A leucine near the C-terminus of the target sits at the heart of this site, with residues from the nanobody's framework and all three CDRs gathered around it. The target is a HipA N-terminal subdomain 1 domain-containing protein from Bacillales, possibly just one domain of it.

Target sequence: MRMKPFELWLIWQNVETRQHYHVGRLLLEDGIYTFSYATNGYRRKLAEAMDNGYRPHLAFPDTNKTYTSRNLFGPFARRLPDSRRPDYPSVLRELGLSSDCTEIDILRATGGILATDSYEFVSPILVKN

Starting nanobody: EVQLVESGGGLVQPGGSLRLSCAASGRTSGIRNMGWFRQAPGKGRELVASIFTSINFPYYPDSVEGRFTISRDNAKRMVYLQMNSLRAEDTAVYYCAAVGPGGGGSEQLYWGQGTQVTVSS

In silico complex, binder last:
Amino acid sequence: MRMKPFELWLIWQNVETRQHYHVGRLLLEDGIYTFSYATNGYRRKLAEAMDNGYRPHLAFPDTNKTYTSRNLFGPFARRLPDSRRPDYPSVLRELGLSSDCTEIDILRATGGILATDSYEFVSPILVKN
Amino acid sequence: EVQLVESGGGLVQPGGSLRLSCAASGRTSGIRNMGWFRQAPGKGRELVASIFTSINFPYYPDSVEGRFTISRDNAKRMVYLQMNSLRAEDTAVYYCAAVGPGGGGSEQLYWGQGTQVTVSS
């Protein structure tokens, strides 16, 4: 059974308190990516995050705007393994992905984690069933 | 490939408490999400709690918020549901669920066999 079209939640962690916040939502539908901050989402959303030290991502400074793009936004695309590396097919196999997977599949599988910040993407599939 | 086994169901009086456990076995390394659903007779399954394996971010619908608590054991793919202040409307079969890779970029949903919870005086 295939799941619904792709949606990912962007989670930020305050590294001092270790509390997680749902700060954003990334959606891919009909070839169009949208990103928006979680102003009306489930608890521990954008407002609570900002009260606890979160500042909006520099690439998305307007917290009330829905951003759109035909391509995965650069700040998120930079979180993926480089597709030009010689071992890229092995990287995909280790993630359980086929060679025809999309960037959002990879982002979902890896969480988009970087050592330099505390962002992570998670799939809300159980919530959105 | 992933097996889920629930335990801890039973009969309890209104206002009482019960703790459910779910053990995941098999190819658990790819599980990203686990949760609890329930199904009362003649109704569809509904989510009552979920948690991600990588972060501590639990989700609850309004019907159980403040009464139910989901938690996980980081050493194993185990999930618990603490149910407090139980009501008759919580009577249902409770199912553990897990989400992992399904191949080709798809996610796969795995289900346990279910455990009966009955809230009755």

That leucine is L126. Numbering runs sequentially along each chain and follows no antibody scheme. All structures and outcomes here are computed, not measured, and real binding may differ. Each variant is compared with its parent, the best design up to that point.

## Variant 1: N33V and G100A

In CDR1, N33 hydrogen-bonds to the backbone of target S123 and rests against L126, while G100 in CDR3 has no lasting contact. Predicted binding is much weaker with valine and alanine there, and the parent stays. The variant cannot be placed reliably on the target. Losing the asparagine's hydrogen bond is a plausible cause, but this pair does not separate the two mutations.

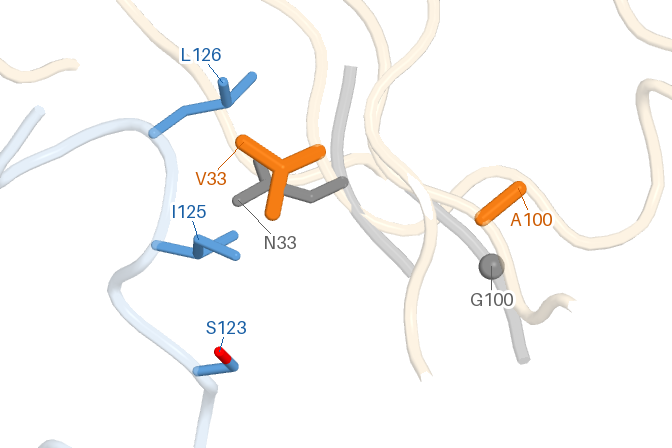
N33V and G100A with target S123, I125 and L126, showing old side chains in gray, new ones in orange and target residues in blue. Throughout, dashed lines are the polar contacts of just the one model drawn; the description keeps to bonds found in a majority of the models.

## Variant 2: N33E and P58T

N33, the partner of target S123 and L126, now becomes glutamate. P58 in CDR2, which grazes target Y42 and R43, becomes threonine. The pair weakens predicted binding and is dropped. E33 lies along target P124, I125 and L126 and hydrogen-bonds to the backbone of the latter two, but T58 has no steady partner, and binder F57 and Y59 leave target Y42. Threonine may unsettle this end of CDR2.

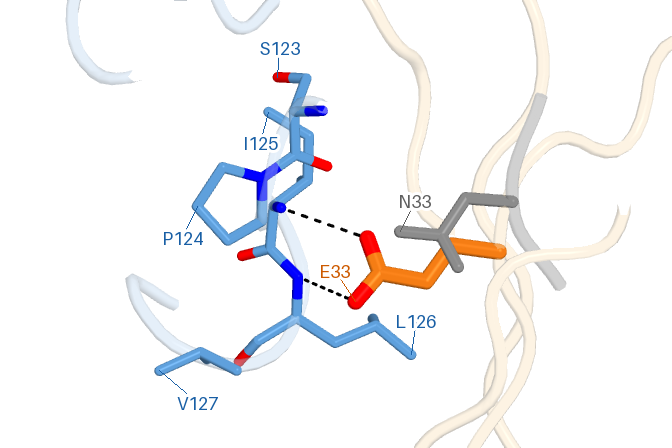
N33E beside the target stretch from S123 to V127.

## Variant 3: E107W

E107 in CDR3 forms a salt bridge with target R108, hydrogen-bonds to S123 and touches I125. With tryptophan, predicted binding is weaker, so the glutamate stays. The ring still meets target R108 and I125, but the polar links vanish, as does the bond from binder N33 to target S123. Its bulk may disturb the neighboring contacts.

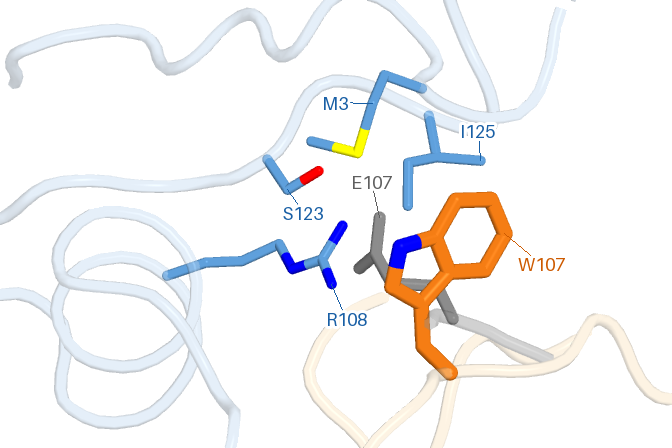
E107W among target M3, R108, S123 and I125.

## Variant 4: N56S

N56 in CDR2 only brushes target H20. Shortening it to serine gives weaker predicted binding, and the mutation is not kept. S56 brushes the same histidine, so the contacts leave this result unexplained.

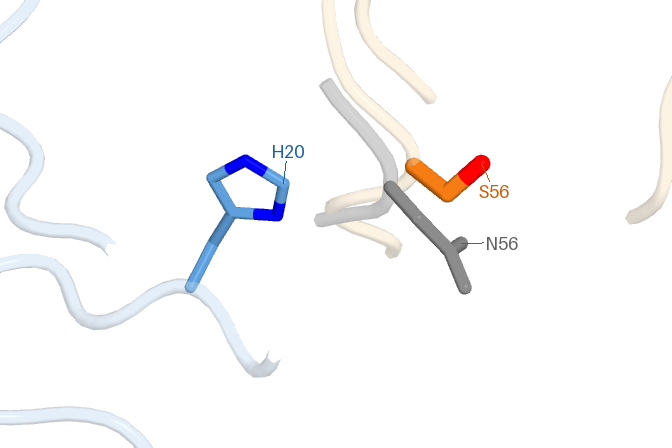
N56S next to target H20.

## Variant 5: N33E and F57Y

Glutamate again replaces N33 beside target S123 and L126. This time F57 in CDR2, which lies against target H20, Y21, H22 and Y42, also gains a hydroxyl. Predicted binding is stronger, and this variant becomes the parent.

E33 again hydrogen-bonds to the backbone of target I125 and L126, a natural role for a carboxylate facing amide NH groups. Y57 leaves target H20, reaches W9 and R44, and bonds to the backbone of R43. Binder F52 also picks up target W9, and binder L47 and A97 close on L126. The contrast with variant 2 suggests that the accompanying mutation matters, though neither change is tested alone.

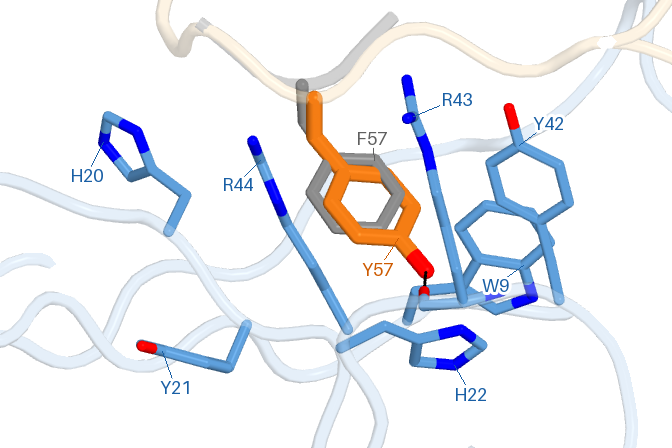
F57Y with target W9, H20 to H22 and Y42 to R44.

## Variant 6: G104D

G104 in CDR3 skims target G96 and S98. Aspartate leaves predicted binding about the same and is not carried forward. D104 makes only faint contact with target R2 and G96. Its CDR3 neighbors gain contacts with target R2, M3 and K4, while CDR2 loses links to target Y42 and R43, so the changes may cancel.

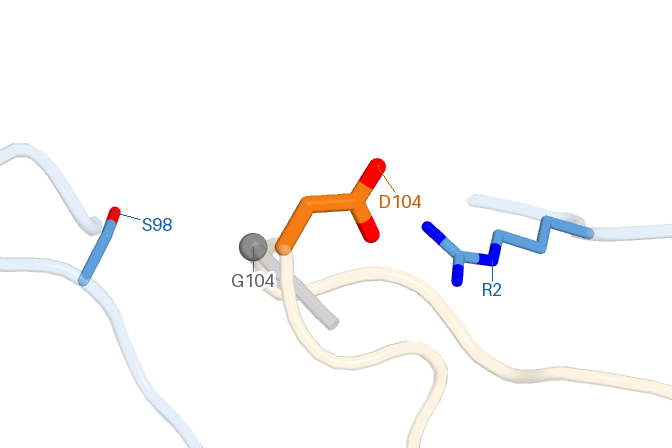
G104D near target R2 and S98.

## Variant 7: F52M

The ring of F52 in CDR2 sits against target W9, V122, S123 and P124. Predicted binding becomes far weaker with methionine, and the parent stands. M52 keeps all those partners except W9, and binder Y57 and P58 lose links to target Y42 and R43. A flexible chain probably cannot span this patch as a flat aromatic ring does.

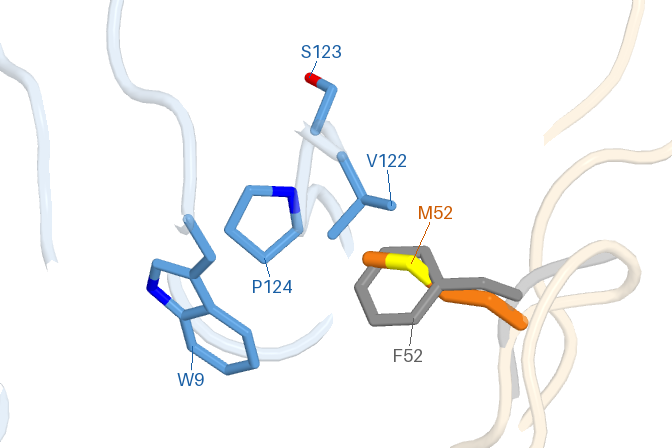
F52M against target W9, V122, S123 and P124.

## Variant 8: Y59S and E107G

Y59 in CDR2 contacts target Y42 and V127, and binder E107 touches target M3 and I125 while pairing with R108. Trimming both makes little difference to predicted binding, and neither mutation is kept. S59 is barely within reach of target W9 and V127, and G107 has no steady contact. The salt bridge thus appears dispensable, which suggests that variant 3 suffers more from added bulk than from lost charge.

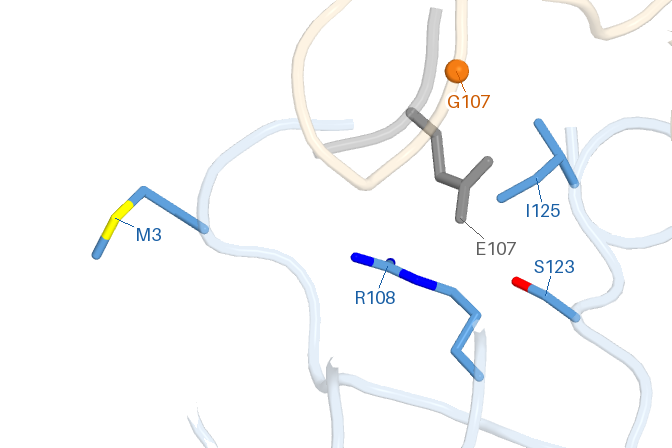
E107G with target M3, R108, S123 and I125.

## Variant 9: S106A

S106 in CDR3 has only a glancing contact with target R108. Predicted binding is essentially unchanged by alanine, so the parent remains. A106 leans on target R2, while CDR2 loses hydrogen bonds to target Y42 and R43. The serine hydroxyl seems to add little in this parent.

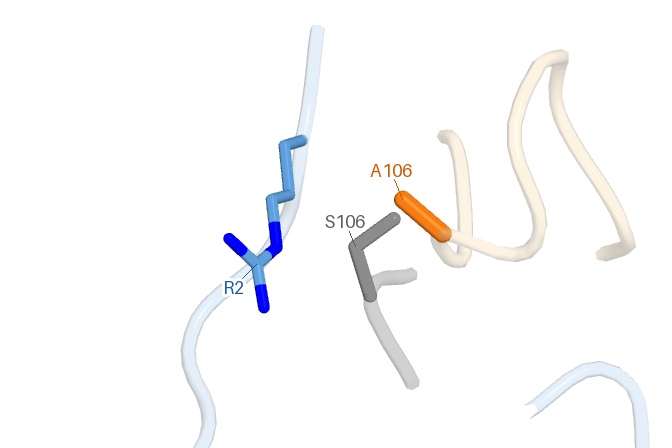
S106A beside target R2, with the parent laid onto the variant's pose.

## Variant 10: I55V and Q108V

I55 in CDR2 rests on target I11, H20 and V122, whereas Q108 in CDR3 has no regular partner. Valines at both positions strengthen predicted binding, and both pass into the new parent. V55 keeps target I11 and H20 and trades V122 for E120, and binder V108 settles against target R2. The gain could come from a better CDR2 fit, the added CDR3 contact, or both.

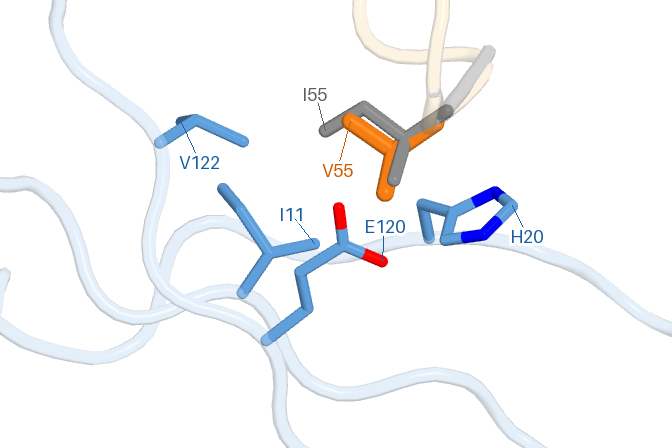
I55V among target I11, H20, E120 and V122.

## Variant 11: Y57L

In this parent, Y57 lies against target W9, Y21, H22 and R44. Leucine makes predicted binding weaker and is discarded. It retains only target H22 and R44, and binder F52 and V55 lose target S123 and E120, respectively. A smaller aliphatic side chain probably covers too little of this aromatic surface.

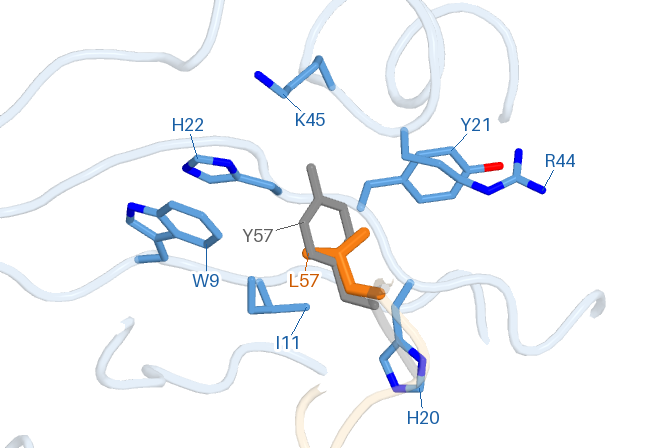
Y57L with nearby target residues, including W9, Y21, H22 and R44.

## Variant 12: Y57W

The same tyrosine, facing target W9, Y21, H22 and R44, grows into tryptophan. The result is weaker predicted binding, and Y57 stays. W57 keeps those partners, adds target H20 and K45, and bonds to the backbone of R44. However, binder E33 loses its packing against target I125, and binder F52 parts from target S123. The larger ring may win its contacts at the expense of the central fit.

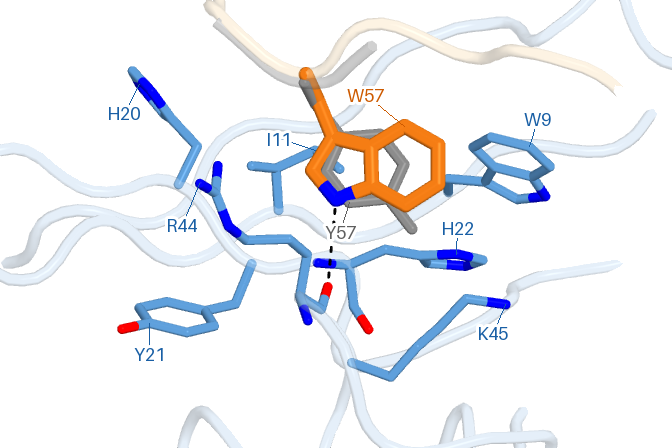
Y57W with target W9, I11, H20 to H22, R44 and K45.

## Variant 13: F52L

Leucine replaces binder F52, which bridges target W9 and the V122 to P124 stretch. Predicted binding is much weaker, and the parent is retained. No dependable arrangement of the complex emerges, so new contacts cannot be read. Together with the methionine result, this suggests that hydrophobicity is not enough here without the ring's shape.

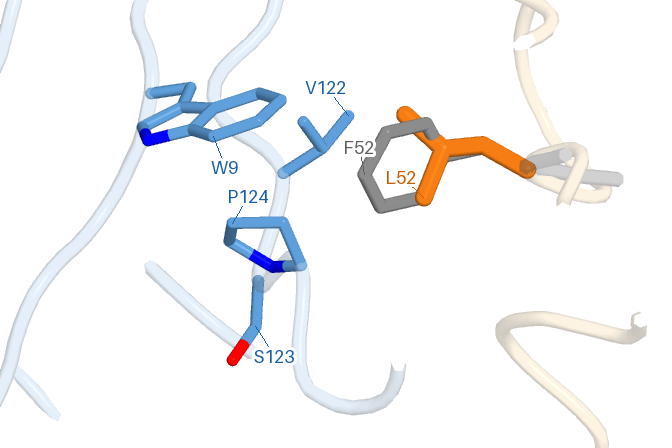
F52L with target W9, V122, S123 and P124.

## Variant 14: V55T and G103R

Binder V55 contacts target I11, H20 and E120, and G103 in CDR3 just reaches target G96. Threonine and arginine together leave predicted binding far weaker, and both are dropped. The binder's position on the target becomes uncertain. A hydroxyl may be costly beside target I11, or arginine may not fit the glycine-rich loop, but the two effects cannot be separated.

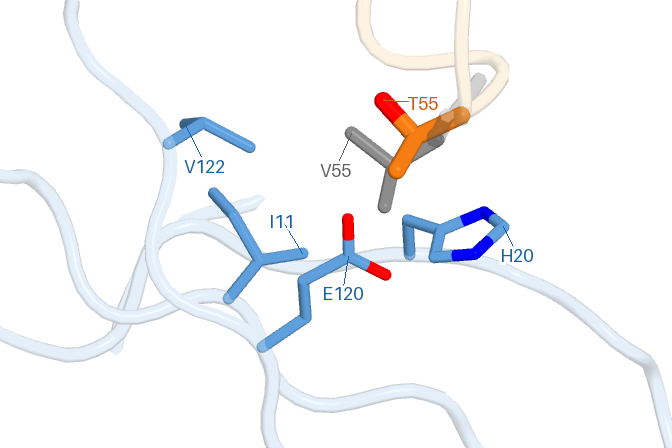
V55T near target I11, H20, E120 and V122, with the variant laid onto the parent's pose.

## Variant 15: P58A and G105Y

Binder P58 grazes target R44, and the backbone of G105 in CDR3 hydrogen-bonds to target R108. Predicted binding holds about level, and the parent is unchanged. A58 has no steady contact. Y105 keeps the backbone bond, lies against target L97, C101 and D105, and hydrogen-bonds to target S98 and D100. These contacts may be worth little, or they may be offset by the loss of proline's rigidity or glycine's flexibility.

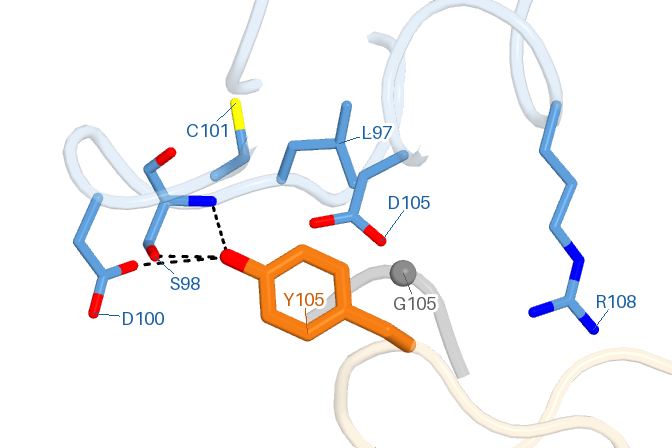
G105Y among target L97, S98, D100, C101, D105 and R108.

## Variant 16: E33Q and Y57T

Binder E33 holds the backbone of target I125 and L126, while binder Y57 covers target W9, Y21, H22 and R44. Changing both greatly weakens predicted binding, and neither mutation survives. There is no trustworthy complex to inspect. Glutamine may accept the backbone hydrogen bonds less well, and threonine is probably too small to replace the ring, so either could be responsible.

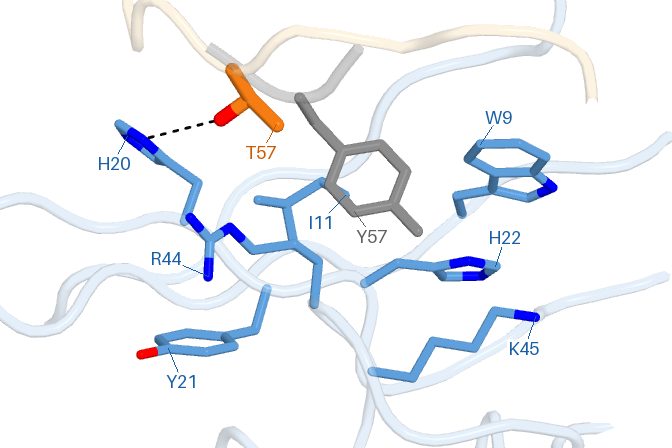
Y57T with surrounding target residues, including W9, Y21, H22 and R44.

## Variant 17: G100A

Binder G100, which has no lasting contact with the target, now becomes alanine on its own. Predicted binding is stronger, and the mutation is kept. A100 has no steady contact either, but the backbone of binder G104 now hydrogen-bonds to target K4, and binder S106 bonds to target R2. Alanine may restrict the flexible CDR3 to a shape that suits the target's N-terminus. This also points to N33V as the likely problem in variant 1, although the parents differ.

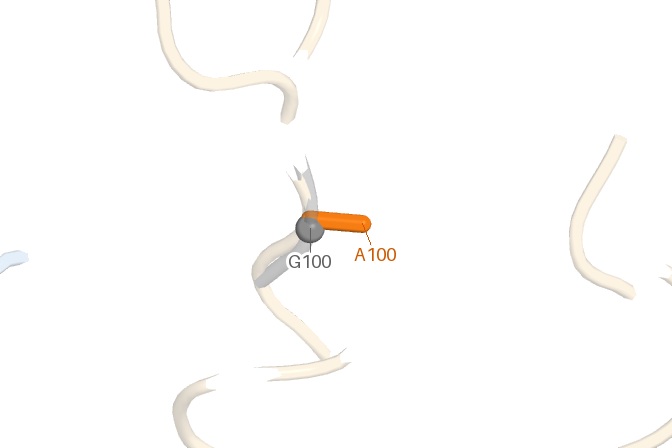
G100A in the binder, with no target residue near enough to be drawn.

## The resulting design

The best design overall is variant 17, which carries N33E, I55V, F57Y, G100A and Q108V. Its predicted binding is much stronger than that of the starting nanobody, and its interface is modelled with confidence.

Final sequence: EVQLVESGGGLVQPGGSLRLSCAASGRTSGIREMGWFRQAPGKGRELVASIFTSVNYPYYPDSVEGRFTISRDNAKRMVYLQMNSLRAEDTAVYYCAAVAPGGGGSEVLYWGQGTQVTVSS

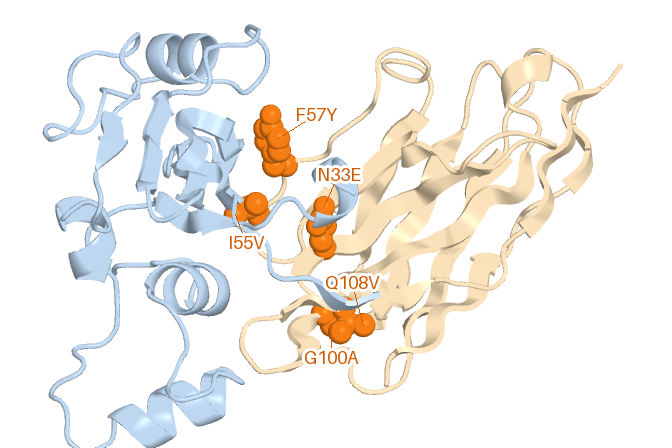
The whole final complex, with the target in pale blue, the binder in pale orange and the mutated side chains as orange spheres.

## What this target wants from a binder

The predictions favor a binder that surrounds target L126 with mostly nonpolar side chains, here including F37, L47, A97, V99 and L109. Beside these, glutamate at binder position 33 engages the backbone of target I125 and L126, and it is favored in combination with tyrosine at 57.

In CDR2, the clearest preference is phenylalanine at 52, spanning target W9 and V122 to P124. Tyrosine at 57 suits the surface around target W9, H22 and R44 better than leucine or tryptophan does. Valines at binder 55 and 108 are favored as a pair, the first against target I11 and H20 and the second against target R2. In CDR3, alanine at 100 appears to help indirectly, in a loop that hydrogen-bonds along target M1 to K4.

The predictions argue against methionine or leucine at binder position 52, serine at 56 and tryptophan at 107. They also disfavor the pairs N33V with G100A, N33E with P58T, V55T with G103R, and E33Q with Y57T. Binder positions 104 to 106 tolerate the changes tried without any net gain, so extra contacts there appear less valuable than preserving the fit around target W9 and L126.